The target is a transcriptional regulatory protein from Granulibacter bethesdensis, possibly a single domain of it: MHQYEPYPISIPARTSETMTMLDVTADICPMTFVRTRIALDKLPSGALLSVLTAGDEASRNVPQSAAALGHEIIAIEHPQPGQTRILIRRQ

The starting binder is a nanobody, numbered sequentially along its chain: QVQLQESGGGLVQPGGSLRLSCAASGDLFGVYPMGWYRQAPGHQRELVAVKRSISSTRYTESVKGRFTISRDNARKMVYLQMNSLKPEDTAVYYCNAESPYIGSPPGERDDYWGQGTQVTVSS

The two are predicted to dock like this:
């Protein structure tokens, strides 16, 4: 009988760094993505950023804009109604 | 909402080549990992290839070296180049957009699928 949930992401070849957390729930667009991009730009390639957003607009715009810049959207979850957490891998 | 439409299937002799195309519509194309699955009659649908990012590509073992997945984000297209085709590659091929949503309402967690395109490899 097995009981663990595998992590939803494939086994990474090199998951060596601490995941950075960013809370933009108090921001309104476009500042939500501006702050996200600044955080991503400071990270080395392959690093992870977790972004917490509030509201429908940011929850769609942040992952779409990060993906348009070439970053990978690893997972999206809704920890509470009206909030969205987006896990992004820096390109 | 993402919609997927495949094309390029057909009848080909063993050893031949086909290129499948998948046109995606909707706002979320760049966010979803894109892939190809196939299903032969009487078998489960199986992964063929998935491209999760520029540098993250995975193939099922039986197609490695013969098939190549590629992605054009500007045109919202995904391709599967299939070379050295074998009769066992005969199947309906489906384009897939894998939902990155976890712990979400049913509509968000569901993958998007195309209608499928038939590939038949026969002498």
């Amino acid at each position: 009988m097995h009981q663990y949930e595998p992590y939803p992401i494939s086994i990474p070849a090199r998951t060596s760094e601490t995941m950075t957390m960013l809370d933009v729930t108090a921001d309104i667009c476009p500042m939500t993505f501006v702050r996200t991009r600044i955080a991503l730009d400071k990270l080395p390639s392959g690093a992870l950023l977790s972004v917490l957003t509030a509201g429908d607009e940011a929850s769609r715009n942040v992952p779409q804009s990060a993906a348009a810049l070439g970053h990978e959207i690893i997972a999206i979850e809704h920890p509470q109604p009206g909030q969205t957490r987006i896990l992004i891998r820096r390109q | 909402q993402v919609q997927l439409q495949e094309s390029g299937g057909g009848l080909v002799q063993p050893g031949g080549s086909l290129r499948l195309s998948c046109a995606a519509s909707g706002d979320l194309f760049g966010v979803y990992p894109m892939g190809w699955y196939r299903q032969a009659p009487g078998h489960q649908r199986e992964l063929v290839a998935v491209k999760r990012s520029i540098s993250s590509t995975r193939y099922t073992e039986s197609v490695k070296g013969r098939f190549t997945i590629s992605r054009d984000n500007a045109r919202k297209m995904v391709y599967l180049q299939m070379n050295s085709l074998k009769p066992e590659d005969t199947a309906v091929y489906y384009c897939n957009a894998e939902s990155p949503y976890i712990g979400s309402p049913p509509g968000e967690r569901d993958d998007y699928w195309g209608q499928g395109t038939q590939v038949t490899v026969s002498s």

All structures and outcomes here are computed, and none has been measured experimentally.

What does P100N, in the binder's CDR3, do to the starting design?

Result: Computed binding goes down sharply. P100 rests against target I76, in a strand, and shares a backbone hydrogen bond with it. With asparagine, the complex cannot be modelled reliably. Proline probably contributes both a nonpolar surface and a restrained backbone, and asparagine offers neither. The starting sequence remains the working design.

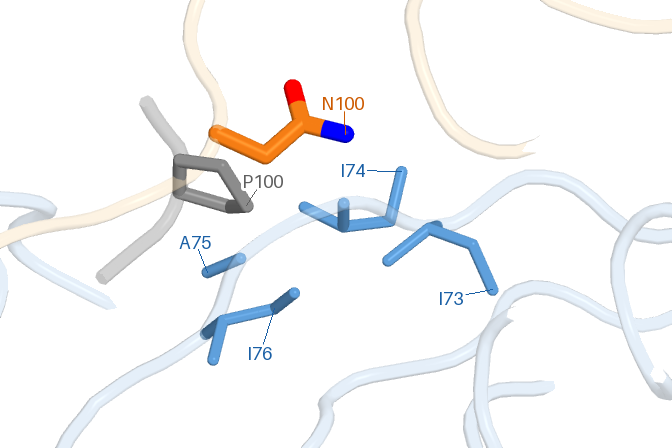
P100N beside target I73 to I76, with the old side chain in gray, the new one in orange and target residues in blue. Dashes in these pictures mark polar contacts in a single prediction; the text counts only contacts that most of the models share.

How does the binder fare with L28W/R52Y, in CDR1 and CDR2?

Result: The pair is predicted to impair binding severely. Binder L28 lies against Q64 of the target helix, and binder R52 forms a salt bridge with target E72. The variant has no dependable docked structure. Tryptophan may be too bulky and tyrosine cannot keep the charge pairing, but their effects are not separable here. Both swaps are dropped.

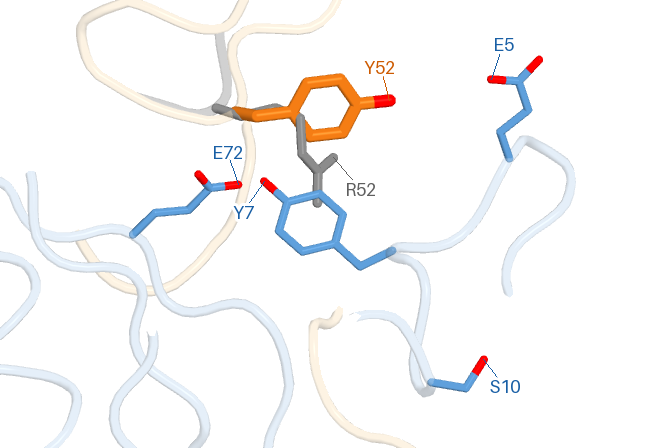
R52Y with target E5, Y7, S10 and E72.

What happens with L28M in CDR1?

Result: This swap is predicted to strengthen binding. Leucine meets only target Q64, whereas methionine also reaches R60, a turn away on the same helix. Its flexible, unbranched chain plausibly fits along the nonpolar stems of these polar residues. M28 enters the working design.

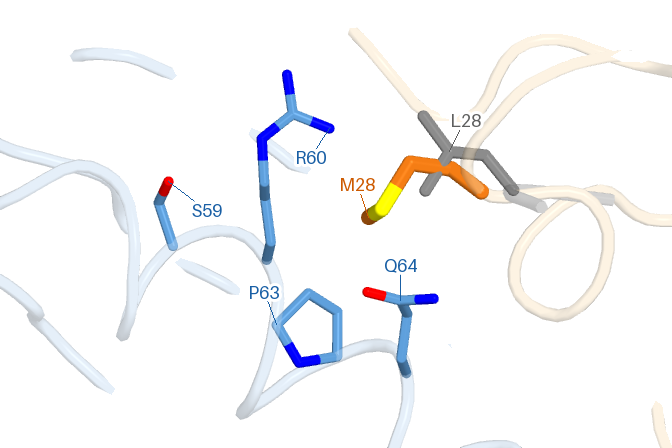
L28M near target R60, P63 and Q64.

What is the effect of R58D/E98R, which reverses a charge in both CDR2 and CDR3?

Result: The variant outperforms the working design in silico. Neither original residue touches the target consistently. Now binder D58 hydrogen-bonds to target Y7, while binder R98 bonds to the backbone of Y7 and leans on target I9.

The nanobody also repositions: its framework Y37 bonds to the target Y7 backbone, its I54 meets target A68, and its R109 bonds to the target I74 backbone. Engaging the target's N-terminal loop likely explains the gain, though neither swap can claim it alone. Both are carried forward.

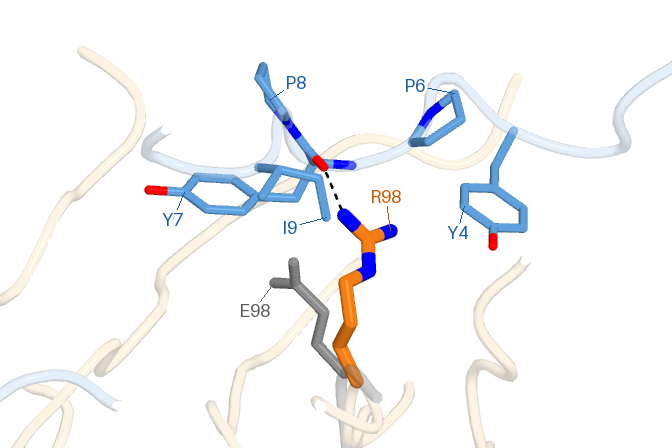
E98R near target Y7 and I9, with the old binder superimposed on the new pose.

How does P100L in CDR3 compare with the working design?

Result: Leucine is computed to be unfavorable. It keeps proline's side-chain contact and backbone bond with target I76 and adds contact with target I73, but binder R109 loses its bond to the target I74 backbone. The extra nonpolar contact may not compensate for giving up proline's rigidity. P100 stays.

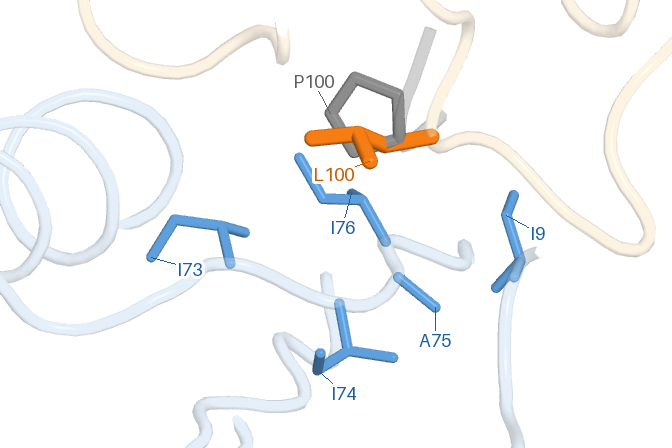
P100L with target I9 and I73 to I76.

What follows from G30L in CDR1?

Result: Computed binding is essentially unchanged. Glycine only grazes target A67, while leucine settles against neighboring A68. The helix surface apparently has room for a side chain here without rewarding it, and the working design keeps G30.

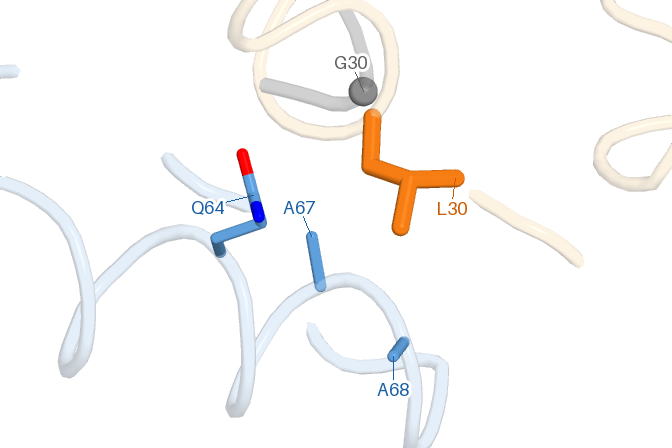
G30L beside target Q64, A67 and A68.

What does S55H do in CDR2?

Result: Computed binding goes up. Serine hydrogen-bonds to the backbone of target G70. Histidine instead lies against G70 and the target's C-terminal Q91, and hydrogen-bonds to Q91. A ring that offers both a flat face and polar nitrogens seems to suit this site, even though binder R109 loses its bond to the target I74 backbone. H55 joins the working design.

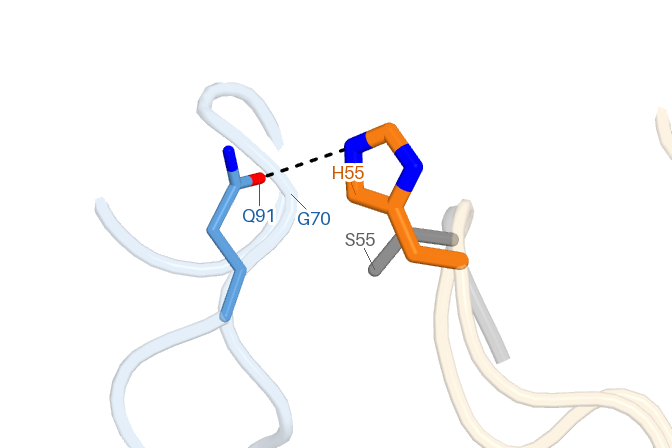
S55H with target G70 and Q91.

How does P105Y in CDR3 affect the complex?

Result: It is predicted to weaken binding. Proline just brushes target H78, and tyrosine makes fuller contact with it, so the contacts do not explain the decline. Proline may help shape the loop. The swap is discarded.

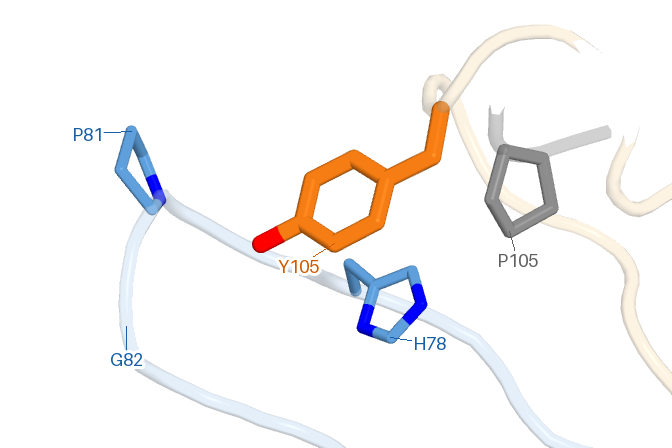
P105Y near target H78, P81 and G82.

What comes of V31F/R98L, in CDR1 and CDR3?

Result: This variant underperforms in silico by a wide margin. Binder F31 keeps valine's contacts with target P63, Q64 and I73 and adds I76. Binder L98 touches target Y7 but lacks arginine's bond to its backbone and its contact with target I9.

The binder moves, so that its M28 leaves target R60 and Q64 and its Y37 loses the bond to the target Y7 backbone. In exchange, binder F29 meets target Q64 and binder R109 regains its bond to target I74. The larger ring, the lost hydrogen-bond donor or both could be responsible. Neither swap is kept.

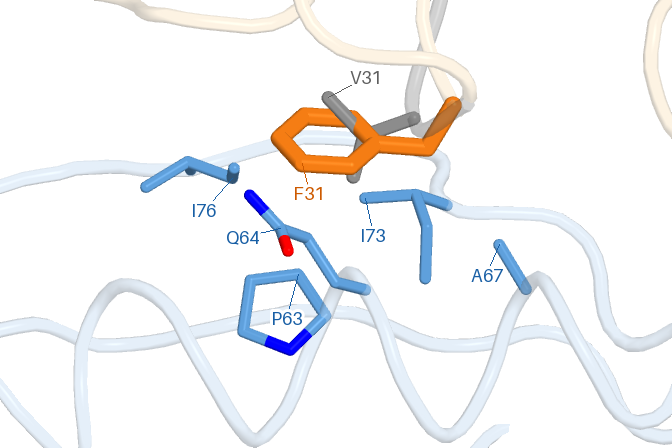
V31F among target P63, Q64, A67, I73 and I76.

What about R98S/P105Y, both in CDR3?

Result: Together they are computed to be unfavorable. Binder S98 keeps none of arginine's hold on target Y7 and I9, while binder Y105 touches target M1, Y4 and H78. The docking changes: binder I102 meets target Y7, and binder S104 meets target Y4 and forms a backbone bond with target E5.

Meanwhile, binder Y37 loses its bond to target Y7, and binder R45 and V50 part from target Y4 and Y7, respectively. The new grip on the N-terminal loop seems a poor substitute, but P105Y is also unfavorable alone, so serine's share is unclear. The working design is unchanged.

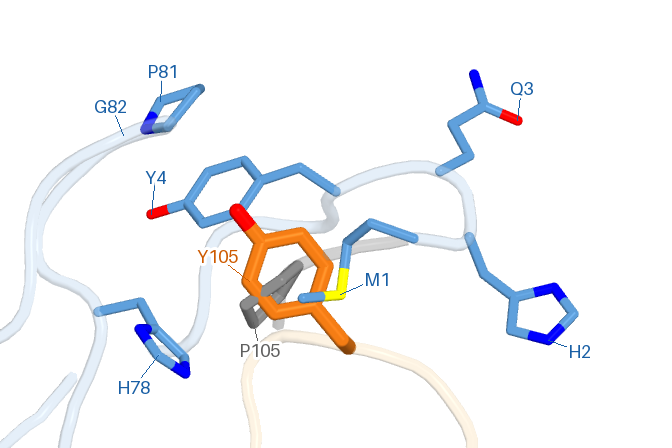
P105Y with target M1 to Y4 and H78.

How does the binder respond to P100K in CDR3?

Result: Lysine is predicted to weaken binding greatly. The backbone bond with target I76 survives, but the side-chain contact disappears. A flexible, charged residue is probably ill suited to this isoleucine-rich surface. Proline is retained, with leucine costing less than either polar replacement.

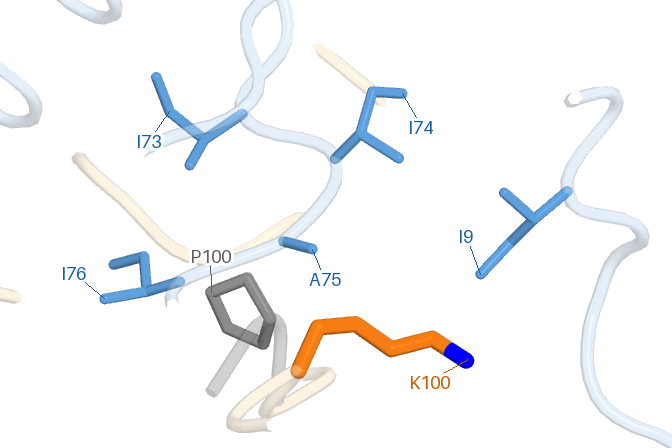
P100K with target I9 and I73 to I76.

What does R98K, which keeps the positive charge in CDR3, produce?

Result: Computed binding goes down. Lysine only skims target Y7, losing arginine's bond to that backbone and its contact with target I9. Binder Y37 also loses its bond to target Y7. Charge alone seems insufficient, and arginine's reach and broad hydrogen-bonding head probably matter. R98 stays.

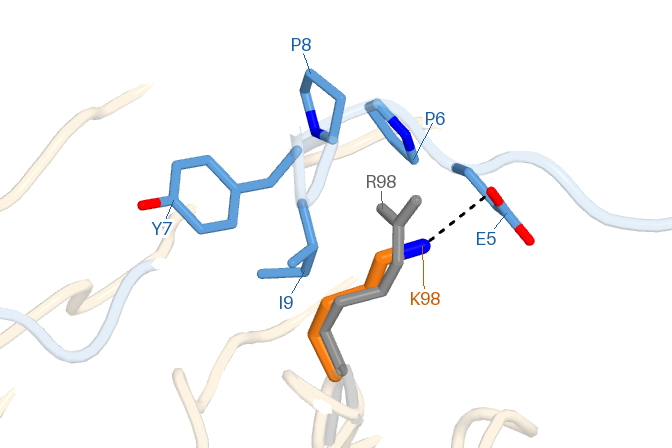
R98K beside target E5 to I9.

What does D58E, which keeps the negative charge in CDR2, produce?

Result: The swap is predicted to impair binding. Glutamate loses aspartate's hydrogen bond to target Y7 and finds no lasting partner, and binder R98 lets go of the Y7 backbone too. The extra methylene may misplace the carboxylate and unsettle the surrounding arrangement. D58 remains.

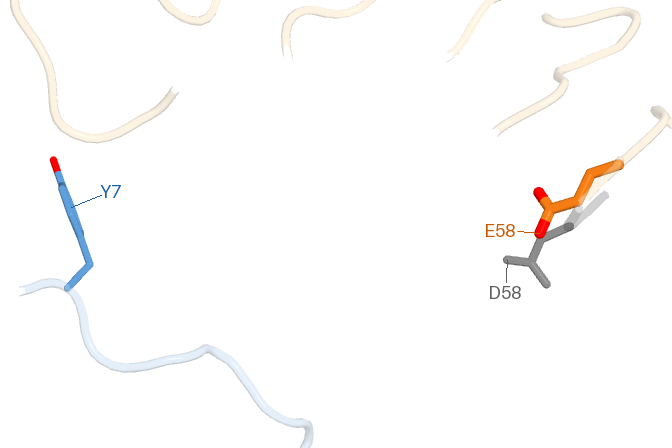
D58E near target Y7.

How does R109K in CDR3 fare?

Result: The variant performs about level with the working design in silico. Arginine no longer has a persistent target contact at this stage, and lysine makes none either, which fits the neutral outcome. The swap is not adopted.

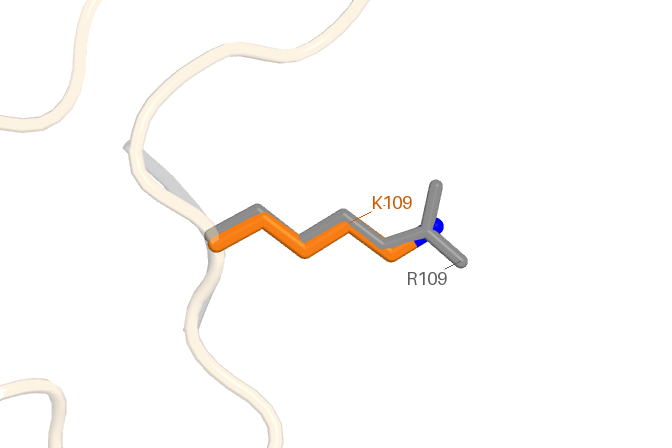
R109K, with no target residue near enough to be drawn.

What happens when D58N removes a charge from CDR2?

Result: Predicted binding holds roughly steady. Asparagine touches target Y7 only lightly, without aspartate's hydrogen bond, so neither that bond nor the charge appears essential. Taken with D58E, this suggests that side-chain length matters more. The working design keeps D58.

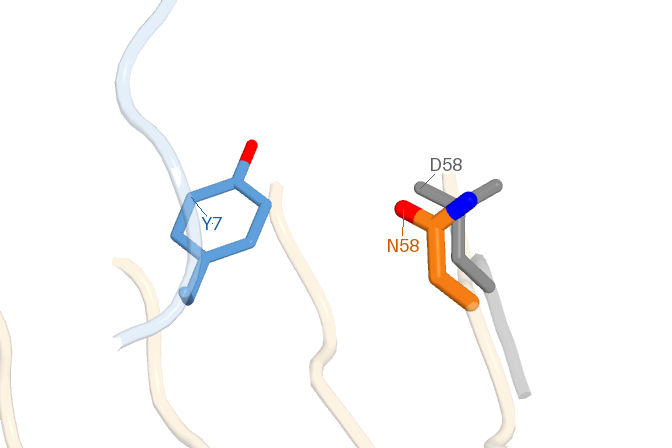
D58N near target Y7.

What does R52Y in CDR2 do on its own?

Result: It underperforms the working design in silico. Tyrosine keeps arginine's contacts with target Y7 and E72 and adds target P8, but gives up the salt bridge to E72. Binder Y37 gains contact with target Y4, yet both it and binder R98 lose their bonds to the target Y7 backbone. The added aromatic contact apparently cannot repay these polar losses, and R52 stays.

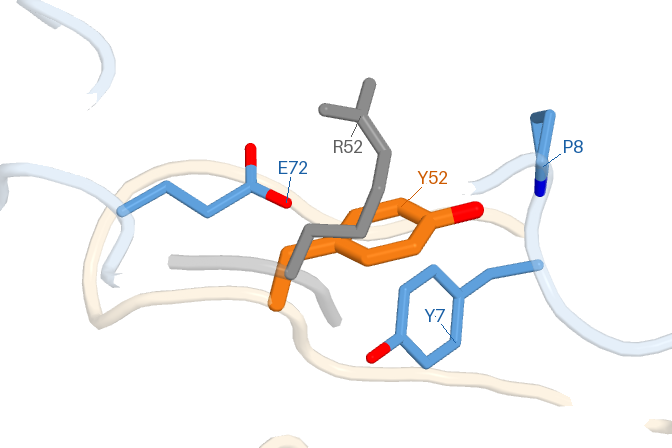
R52Y with target Y7, P8 and E72.

The best design overall carries L28M/S55H/R58D/E98R and is predicted to bind far better than the start, with a confidently modelled interface: QVQLQESGGGLVQPGGSLRLSCAASGDMFGVYPMGWYRQAPGHQRELVAVKRSIHSTDYTESVKGRFTISRDNARKMVYLQMNSLKPEDTAVYYCNARSPYIGSPPGERDDYWGQGTQVTVSS

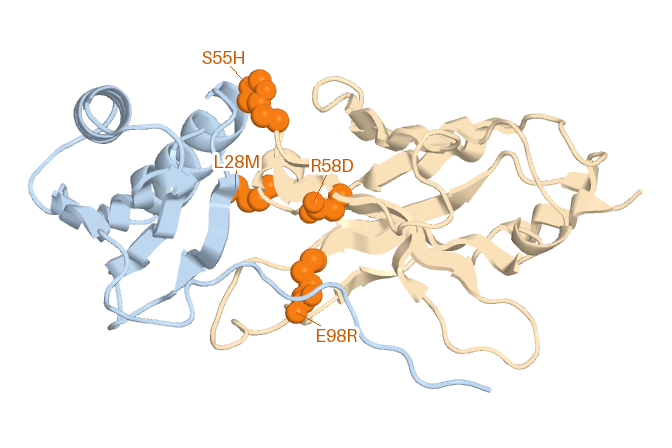
The final complex, with the target in pale blue, the binder in pale orange and the side chains that differ from the start as orange spheres.

The predictions favor a binder that holds the target's strand, N-terminal loop and helix together. Along the strand, binder P100 and I102 form backbone bonds with target I76, binder Y101 covers the same residue, and binder R52 pairs with target E72. Proline is preferred at 100 and a positive side chain at 52. Nearby, binder H55 supplies a polar ring for target G70 and Q91.

The loop around target Y7 favors arginine at binder position 98 and a short polar residue, aspartate or asparagine, at 58. Binder Y37 bonds to the Y7 backbone, binder L47 and V50 provide nonpolar contact with Y7, and binder R45 and W113 meet target Y4. On the helix, flexible M28 and compact V31 of the binder cover target R60, P63 and Q64, while binder D27 forms a salt bridge with R60.

The models argue against replacing binder P100, especially with a polar residue, against lysine at 98 or glutamate at 58, and against tyrosine at 52 or 105. Large aromatics at 28 and 31 are suspect, though they appear only in paired swaps. Extra contact does not by itself improve predicted binding, and variants that break the hydrogen bonds to the target Y7 backbone consistently fare worse.